The chemical problem at this site was a mixed surface: a strand offering backbone hydrogen bonds, a patch of aliphatic and aromatic side chains beside it, and glutamates around the edges. A binder had to cover the greasy parts without leaving polar groups stranded. The target was an SMP-30/Gluconolactonase/LRE-like region domain-containing protein from Percomorphaceae, possibly just one domain of it.

Target sequence: MMSSVKVECVIKAGALIGEGPLWEESQQTLMFVDIAGQKIHRWRPTTNQSESVETEDFVSFVVPRVSGGYLAGMGRSIVAVEWSTQMMTSLVELDEDKPNNRLNDGKVDPRGRLLAGTMGREKRPAEVQRQQGSLFSVTSDLSVTKHLTQVTSPLITR

Starting design, a 63-residue minibinder: MRFRPLPPSPIYKGGEPLIQFILQSRRSGNFYRAYAPADASEAERARRLREALRIAEEMEDAQ

Predicted structure:
Amino acid sequence: MMSSVKVECVIKAGALIGEGPLWEESQQTLMFVDIAGQKIHRWRPTTNQSESVETEDFVSFVVPRVSGGYLAGMGRSIVAVEWSTQMMTSLVELDEDKPNNRLNDGKVDPRGRLLAGTMGREKRPAEVQRQQGSLFSVTSDLSVTKHLTQVTSPLITR
Amino acid sequence: MRFRPLPPSPIYKGGEPLIQFILQSRRSGNFYRAYAPADASEAERARRLREALRIAEEMEDAQ
């Protein structure tokens, strides 16, 4: 069958977009992060409405929180995001002995734990800080386990 | 892989149930969208996704 497929560009990005965009089916919205632009975006395709929340540091991921709202990786902190008020509350700080690190990715596993990776920040253009990152898991009671160390840029398989 | 497809998801457009494909370009960060009928077979969904990826790549190259 030769029915045509229509494709449209619905968001033109001008900045580094995070690895794990989130589609929320109940809300009919797409969420994504602009890492260096320090924004979490939410786009509703049915109305073509877009909104954003600014963050105080690089934001690397956004995931839904079981109790409502969202979790995001901001700098070295995992923060709770209340979208309607734009309130962000720091829940956990990772890599406390590595103040130049940032979170680079995060996702929730089937058991409801947040898996999150850190990496060294680039101090100068093209100067990658190697082997500074670690992989962590964070349970709903905010217990933190470090699983891997001395990685450069851990990616969490989606 | 030049694009990251999100898992296909149900959406309603003008009251019509559809399956939405969202594709994120790894090169530009742009998001692209295509549809399939809500009752499309797995084979038809796969065909439409492949065609959407090809079209999105052409749109990226035209930029």

All structures and binding changes here came from computer prediction, and none was measured.

In the starting model, the binder's fourth strand paired with target E8, V10 and I11, its helix lay over target V5 and V7, and its earlier strands reached target E19, P21 and W23. Every swap below was in the binder, and each step was compared with the baseline, the best design up to that point.

## Step 1: N30W/F31L

N30W/F31L was expected to leave binding about as it was. Both positions sat on the fourth strand. F31 had nestled among target I11, I17, P21, L30 and F32; leucine reached only target I11 but kept the backbone hydrogen bonds to target V10 and I11. W30 retained the contact with target C9 and the bond to the target A13 backbone, while spreading over target K12 and A13. Gains and losses may have cancelled, and the baseline stayed.

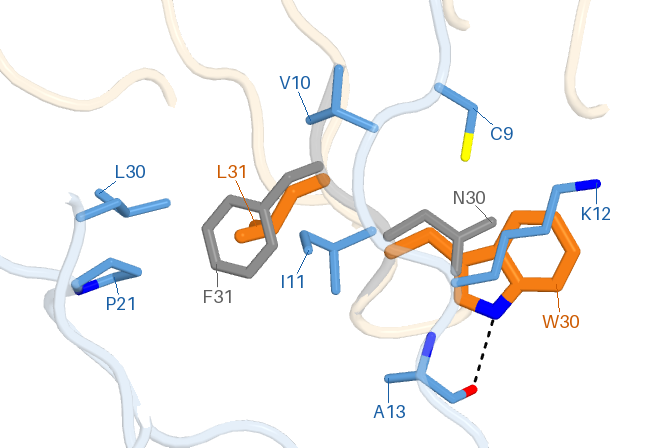
N30W/F31L near target C9, V10, I11, K12 and A13, with old side chains in gray, new ones in orange and target residues in blue. Dashes in these pictures mark polar contacts in a single prediction; a bond that most other predictions lack is treated as absent in the text.

## Step 2: F31L/E51I

For mutant F31L/E51I, predicted binding was preserved, so the baseline stood. L31 again held the strand pairing while giving up most of the hydrophobic patch. On the helix, I51 rested against target V5 just as the glutamate had. With a different partner giving the same result, leucine looked tolerable at 31.

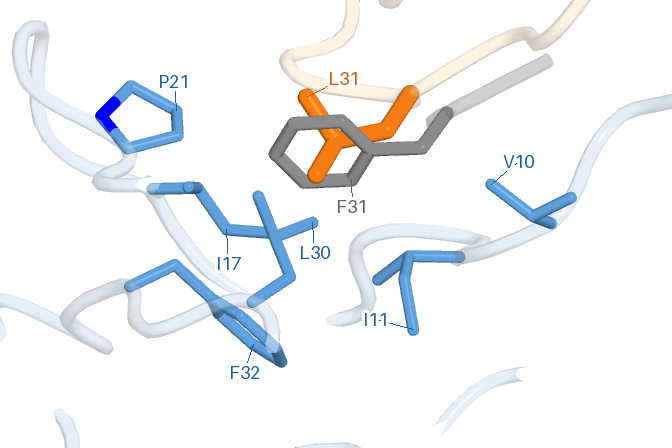
F31L with target V10, I11, I17, P21, L30 and F32.

## Step 3: Q20V/F31R

Modeled next was Q20V/F31R, which appeared to impair binding severely. No reliable complex emerged, so there were no new contacts to read. Q20, on the third strand, had leaned on target W23. Putting a charged arginine into the oily surroundings of F31 was a likely cause, though the valine could have contributed.

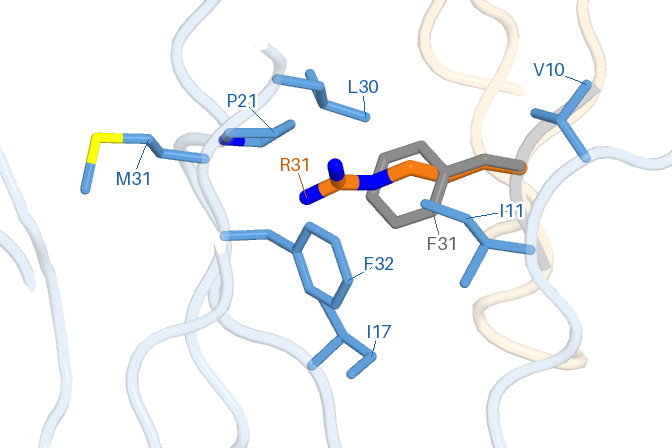
F31R, laid onto the earlier design's pose, near target I11, I17, P21, L30 and F32.

## Step 4: I11T/N30R

I11T/N30R was expected to weaken binding greatly, and its placement on the target became uncertain. Binder I11, on the second strand, had touched target W23, and threonine made that surface smaller and more polar. R30 may have brought positive charge near target K12. Bulk alone seemed a poor explanation at 30, since tryptophan had fitted there.

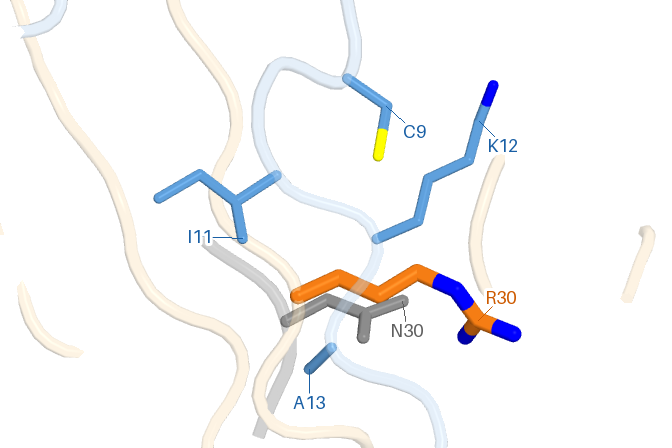
N30R with target C9, I11, K12 and A13.

## Step 5: F31D/R33L

With F31D/R33L, predicted binding fell sharply, and the model found no convincing arrangement. R33 had paired with the backbone of target E8, formed a salt bridge to its side chain and touched target V10. Leucine could not supply that charge, while aspartate at 31 would face nonpolar residues. Either swap could have undermined the fourth strand.

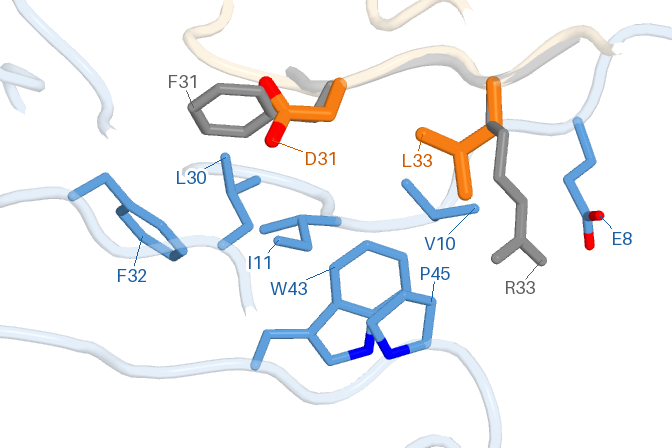
F31D/R33L, laid onto the earlier design's pose, near target E8, V10, I11, L30 and F32.

## Step 6: F31D/E51N

The model of F31D/E51N also pointed to badly impaired binding, with no dependable pose. This time R33 was intact, and the accompanying swap altered a helix contact with target V5 that had already accepted isoleucine. Suspicion therefore fell on D31, since stripping water from a carboxylate in a hydrophobic patch is costly.

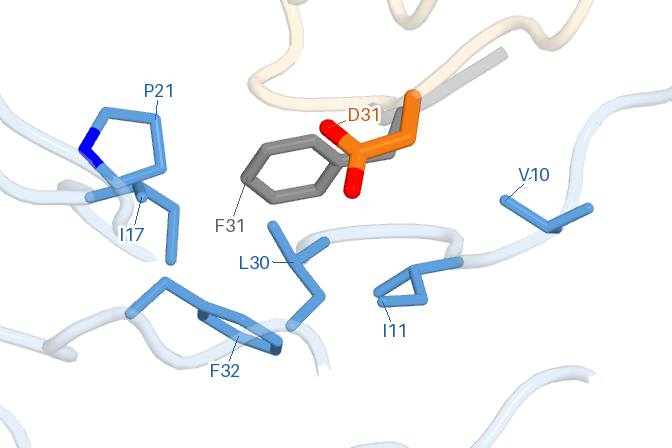
F31D, laid onto the earlier design's pose, among target V10, I11, I17, P21, L30 and F32.

## Step 7: E44M/I55T

E44M/I55T was expected to make little difference to binding. Both sat on the helix. E44 had only grazed target S3, and methionine found no lasting partner. T55 kept isoleucine's contact with target V7 but lost target V5, while binder L6 picked up target W23. The helix seemed to tolerate some trimming, and the starting design remained the baseline.

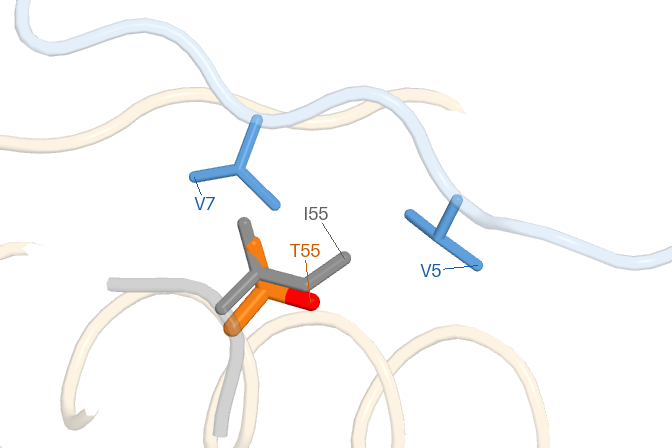
I55T beside target V5 and V7.

## Step 8: S9W/R48Q

Mutant S9W/R48Q showed greatly diminished binding in the prediction. S9, on the second strand, had hydrogen-bonded to target W23; tryptophan lay against target W23 and P45 without that bond. On the helix, Q48 still touched target V5 but lacked arginine's hydrogen bond to target S3. Binder Y35 gained backbone pairing with target K6, yet the added contacts apparently did not make up for what was disturbed.

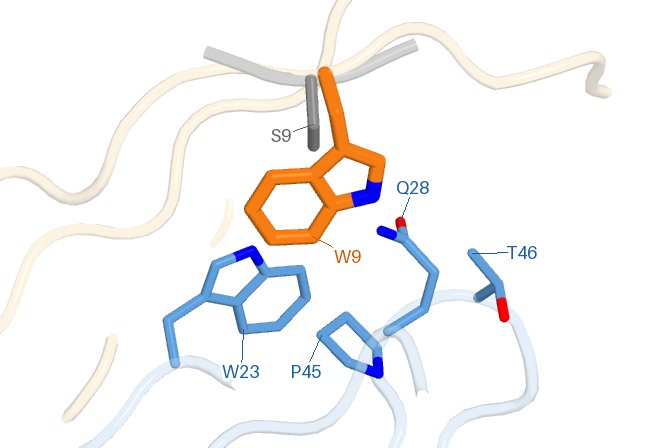
S9W near target W23, Q28, P45 and T46, with the old binder laid onto the new pose.

## Step 9: M1R/K13L

Here the model held M1R/K13L, which appeared to enhance binding. Position 1 had no persistent target contact before or after. On the second strand, K13 had also lacked a partner, whereas L13 settled against target T46, whose methyl group offers a small nonpolar surface. That was the visible explanation, although the swaps were never separated. Both were carried forward as the new baseline, in which binder I11 lay against target P45 and T46.

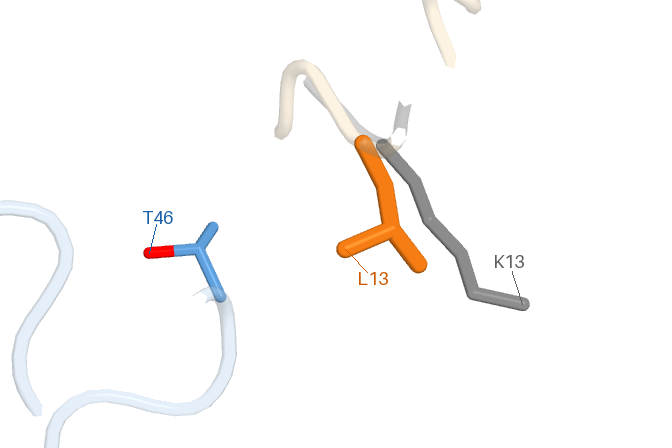
K13L beside target T46.

## Step 10: F31L/Y32N

F31L/Y32N was expected to weaken binding. L31 shed the same hydrophobic contacts as before. N32 still touched target V7, E8 and C9, but with a small amide replacing a broad ring. Binder R4 also lost its hydrogen bond to the target E19 backbone and its contact with target P21. Because F31L had been tolerated earlier, losing the tyrosine, or both rings together, was the likelier problem.

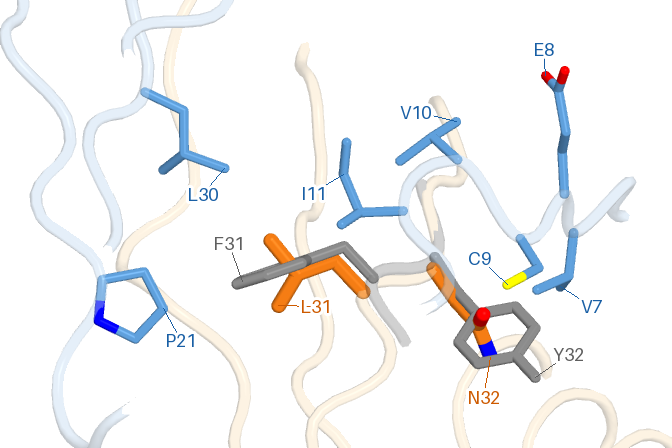
F31L/Y32N with target V7, E8, C9, V10, I11, P21 and L30.

## Step 11: Q24K/F31Y

For Q24K/F31Y, computed binding was much diminished. On the third strand, K24 kept glutamine's bond to the target G18 backbone but moved from target P21 to I17. Y31 maintained the strand pairing while losing target I17 and F32, and binder R4 lost its backbone bond to target E19. A hydroxyl in the hydrophobic patch, a charge beside it, or both may have been responsible.

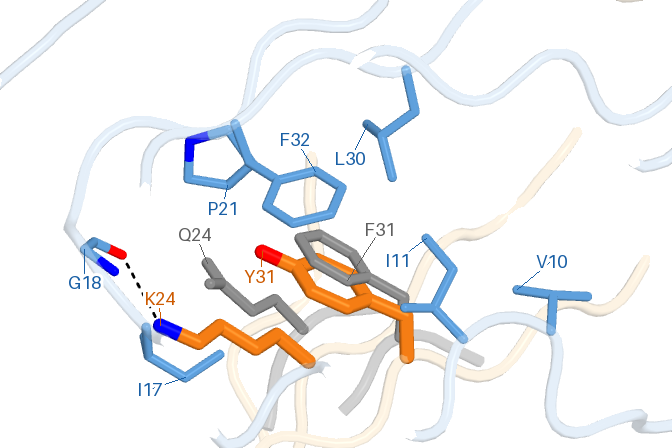
Q24K/F31Y near target I11, I17, G18, P21, L30 and F32.

## Step 12: I22A/R47W

I22A/R47W, once modeled, appeared to impair binding heavily and gave no trustworthy complex. The old contacts did not explain this: I22 on the third strand merely brushed target L30, and R47 on the helix hardly reached target S3. Alanine favors strands less than isoleucine does, so damage to the binder's own fold was one possibility.

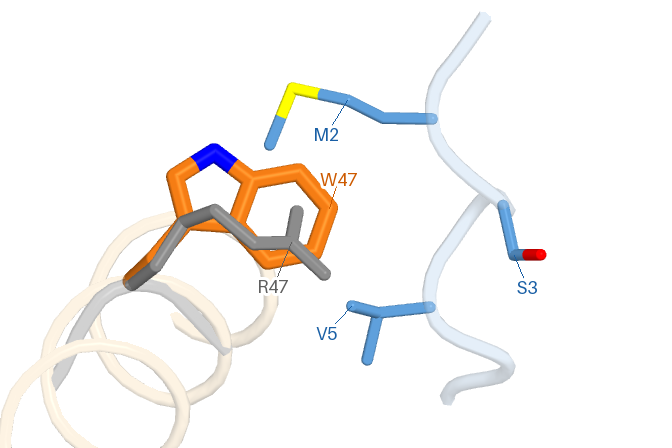
R47W, laid onto the earlier design's pose, near target M2, S3 and V5.

## Step 13: R26K/R48A

R26K/R48A was expected to leave binding essentially unchanged, and it was not adopted. In the loop, K26 did not maintain arginine's salt bridge to target E19, and A48 on the helix scarcely reached target V5. Binder L6 gained target W23 while binder R4 lost target P21. Neither replaced arginine seemed essential, which in hindsight pointed toward S9W in step 8.

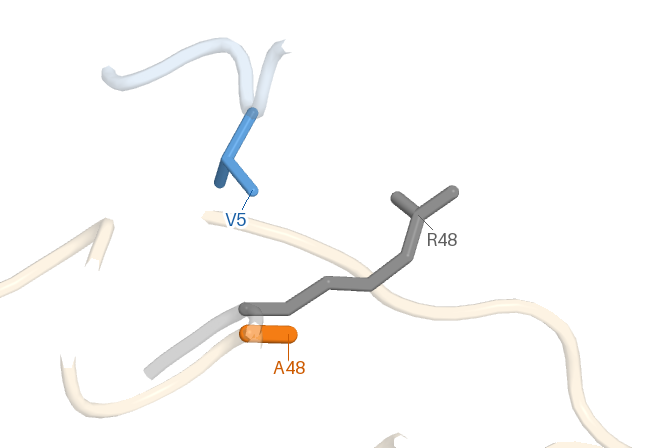
R48A beside target V5.

## Step 14: S9L/L13P

Mutant S9L/L13P had diminished predicted binding. L9 touched target W23 but could not hydrogen-bond to it, echoing the tryptophan tried there. P13 lost the contact with target T46, and proline, lacking a backbone NH, may also have distorted the second strand. Contacts shifted elsewhere too: binder L6 gained target L30, while binder P10 left target E25 and binder F31 left target I17.

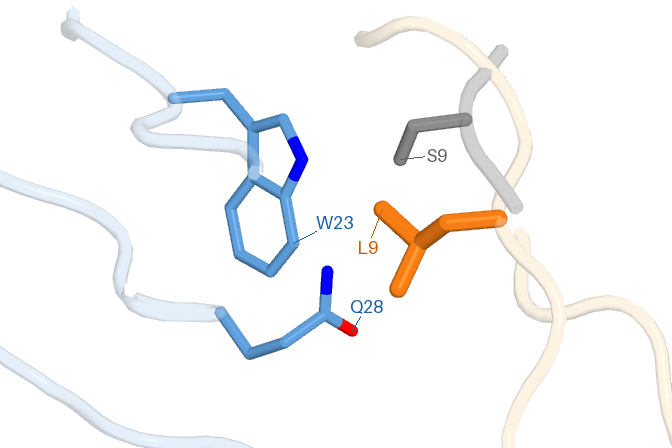
S9L with target W23 and Q28.

## Step 15: R33Y/A34E

The next model, R33Y/A34E, suggested a severe loss of binding and could not be placed with confidence. Tyrosine removed the charge that R33 had paired with target E8, replacing a side chain that also touched target V10 and W43. A34 had sat lightly against target V5, K6 and V7, where glutamate may have been too large. The fourth strand had again changed at two positions, so neither could be singled out.

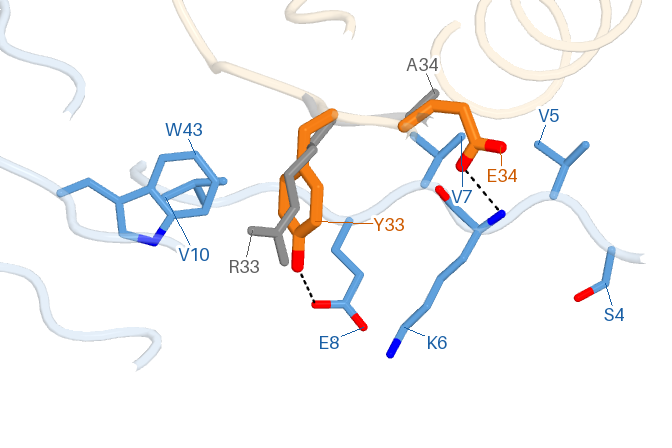
R33Y/A34E, laid onto the earlier design's pose, near target V5, K6, V7, E8, V10 and W43.

## Step 16: R4E/I11V

R4E/I11V was expected to weaken binding. R4, on the first strand, had engaged both the carboxylate and backbone of target E19 and touched target P21. E4 only skimmed target G20 and R158, and the salt bridge from binder R26 to target E19 vanished too. The shorter V11 lost target P45 and T46. Reversing the charge removed a possible repulsion with target R158, but the losses apparently outweighed that.

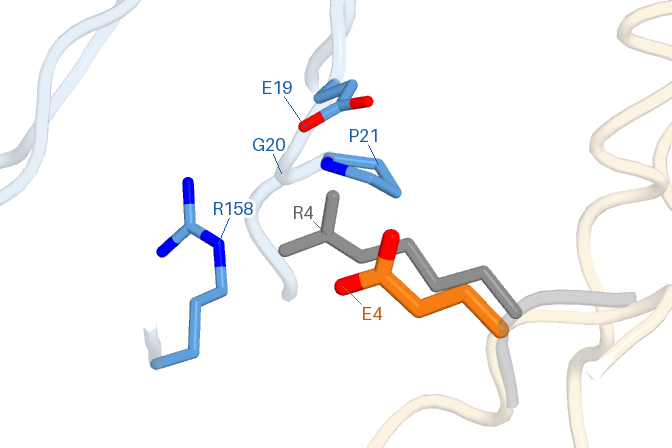
R4E near target E19, G20, P21 and R158.

## Step 17: I22L/Q24N

With I22L/Q24N, predicted binding was enhanced. On the third strand, L22 packed against target W23, where isoleucine had made only glancing contact with target L30. N24 gave up the bond to the target G18 backbone and only brushed target I17 and P21. Meanwhile, binder R4 traded its backbone bond to target E19 for bonds to target I17 and G18. Leucine may have fitted the indole better, and the shorter amide may have made room for R4. Both swaps joined the baseline.

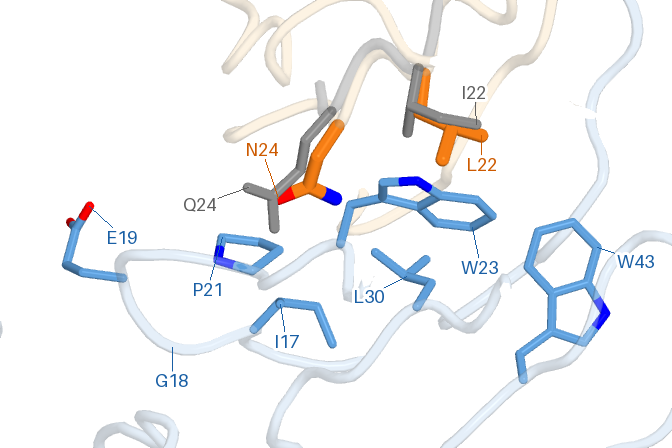
I22L/Q24N with target I17, G18, E19, P21, W23 and L30.

## Step 18: E44M/E51Q

E44M/E51Q appeared, in the model, to leave binding unaffected. Position 44 had no stable target contact with either side chain, and Q51 lay on target V5 as glutamate had. As with isoleucine at 51, the charge seemed dispensable, and the baseline was kept.

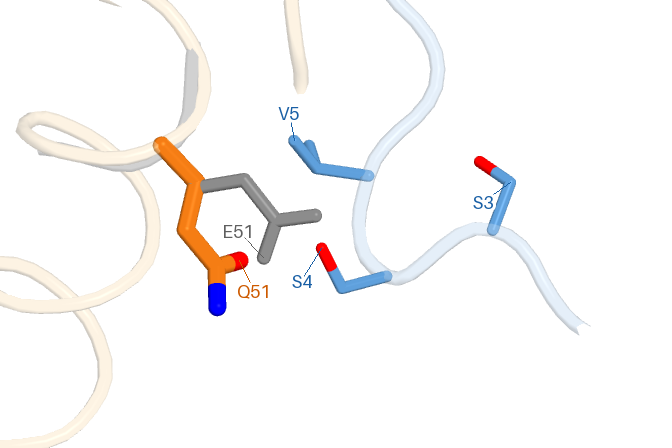
E51Q near target S3, S4 and V5.

## Step 19: Y32Q/A34N

Y32Q/A34N was expected to weaken binding. Q32 still touched target V7, E8 and C9, and N34 added a hydrogen bond to the target K6 backbone. Binder R48 also gained bonds to the backbone of target M2 and S4, but binder L22 lost target W23. As in step 10, an amide may have covered the target strand less well than tyrosine, despite having the same neighbors.

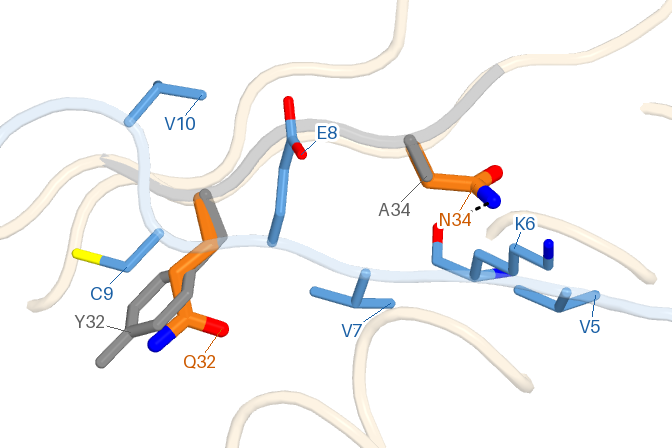
Y32Q/A34N along target V5, K6, V7, E8, C9 and V10.

## What the predictions favored

The best design overall came from step 17 and carried M1R/K13L/I22L/Q24N. Its modeled interface was confident, and its predicted binding was far better than the start's.

Final design: RRFRPLPPSPIYLGGEPLIQFLLNSRRSGNFYRAYAPADASEAERARRLREALRIAEEMEDAQ

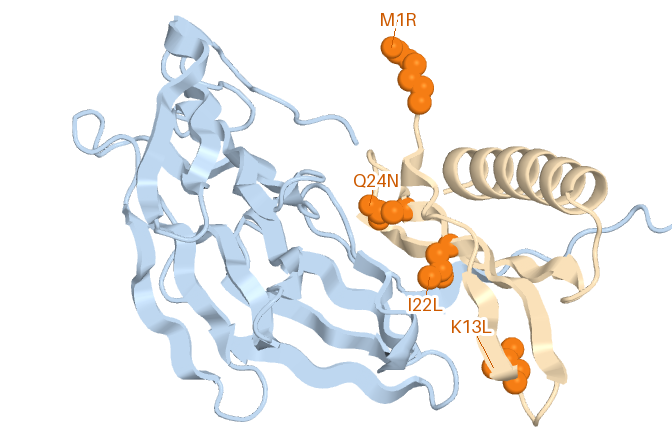
The whole final complex, with the target in pale blue, the binder in pale orange and the side chains that differ from the start as orange spheres.

Since swaps always came in pairs, the preferences at single positions remained inferences. The predictions favored a fourth strand paired with target E8, V10 and I11. Binder position 31 suited a hydrophobic side chain, with phenylalanine covering the patch most fully and leucine tolerated. Position 32 did best with its aromatic ring, and 33 with arginine facing target E8, beside a small alanine at 34.

Around that strand, the models favored binder R4 at target E19 and the neighboring backbone, a small hydrogen-bonding S9 and a nonpolar L22 at target W23, and binder I11 and L13 toward target P45 and T46. Asparagine at 24 accompanied a predicted gain. The helix was more permissive, accepting swaps at 44, 48, 51 and 55.

The things to avoid, as far as the predictions showed, were charged or polar groups at binder 31, loss of the arginines at 4 and 33, bulky nonpolar residues at 9, proline at 13, and shrinking the hydrophobic side chains at 11 and 22.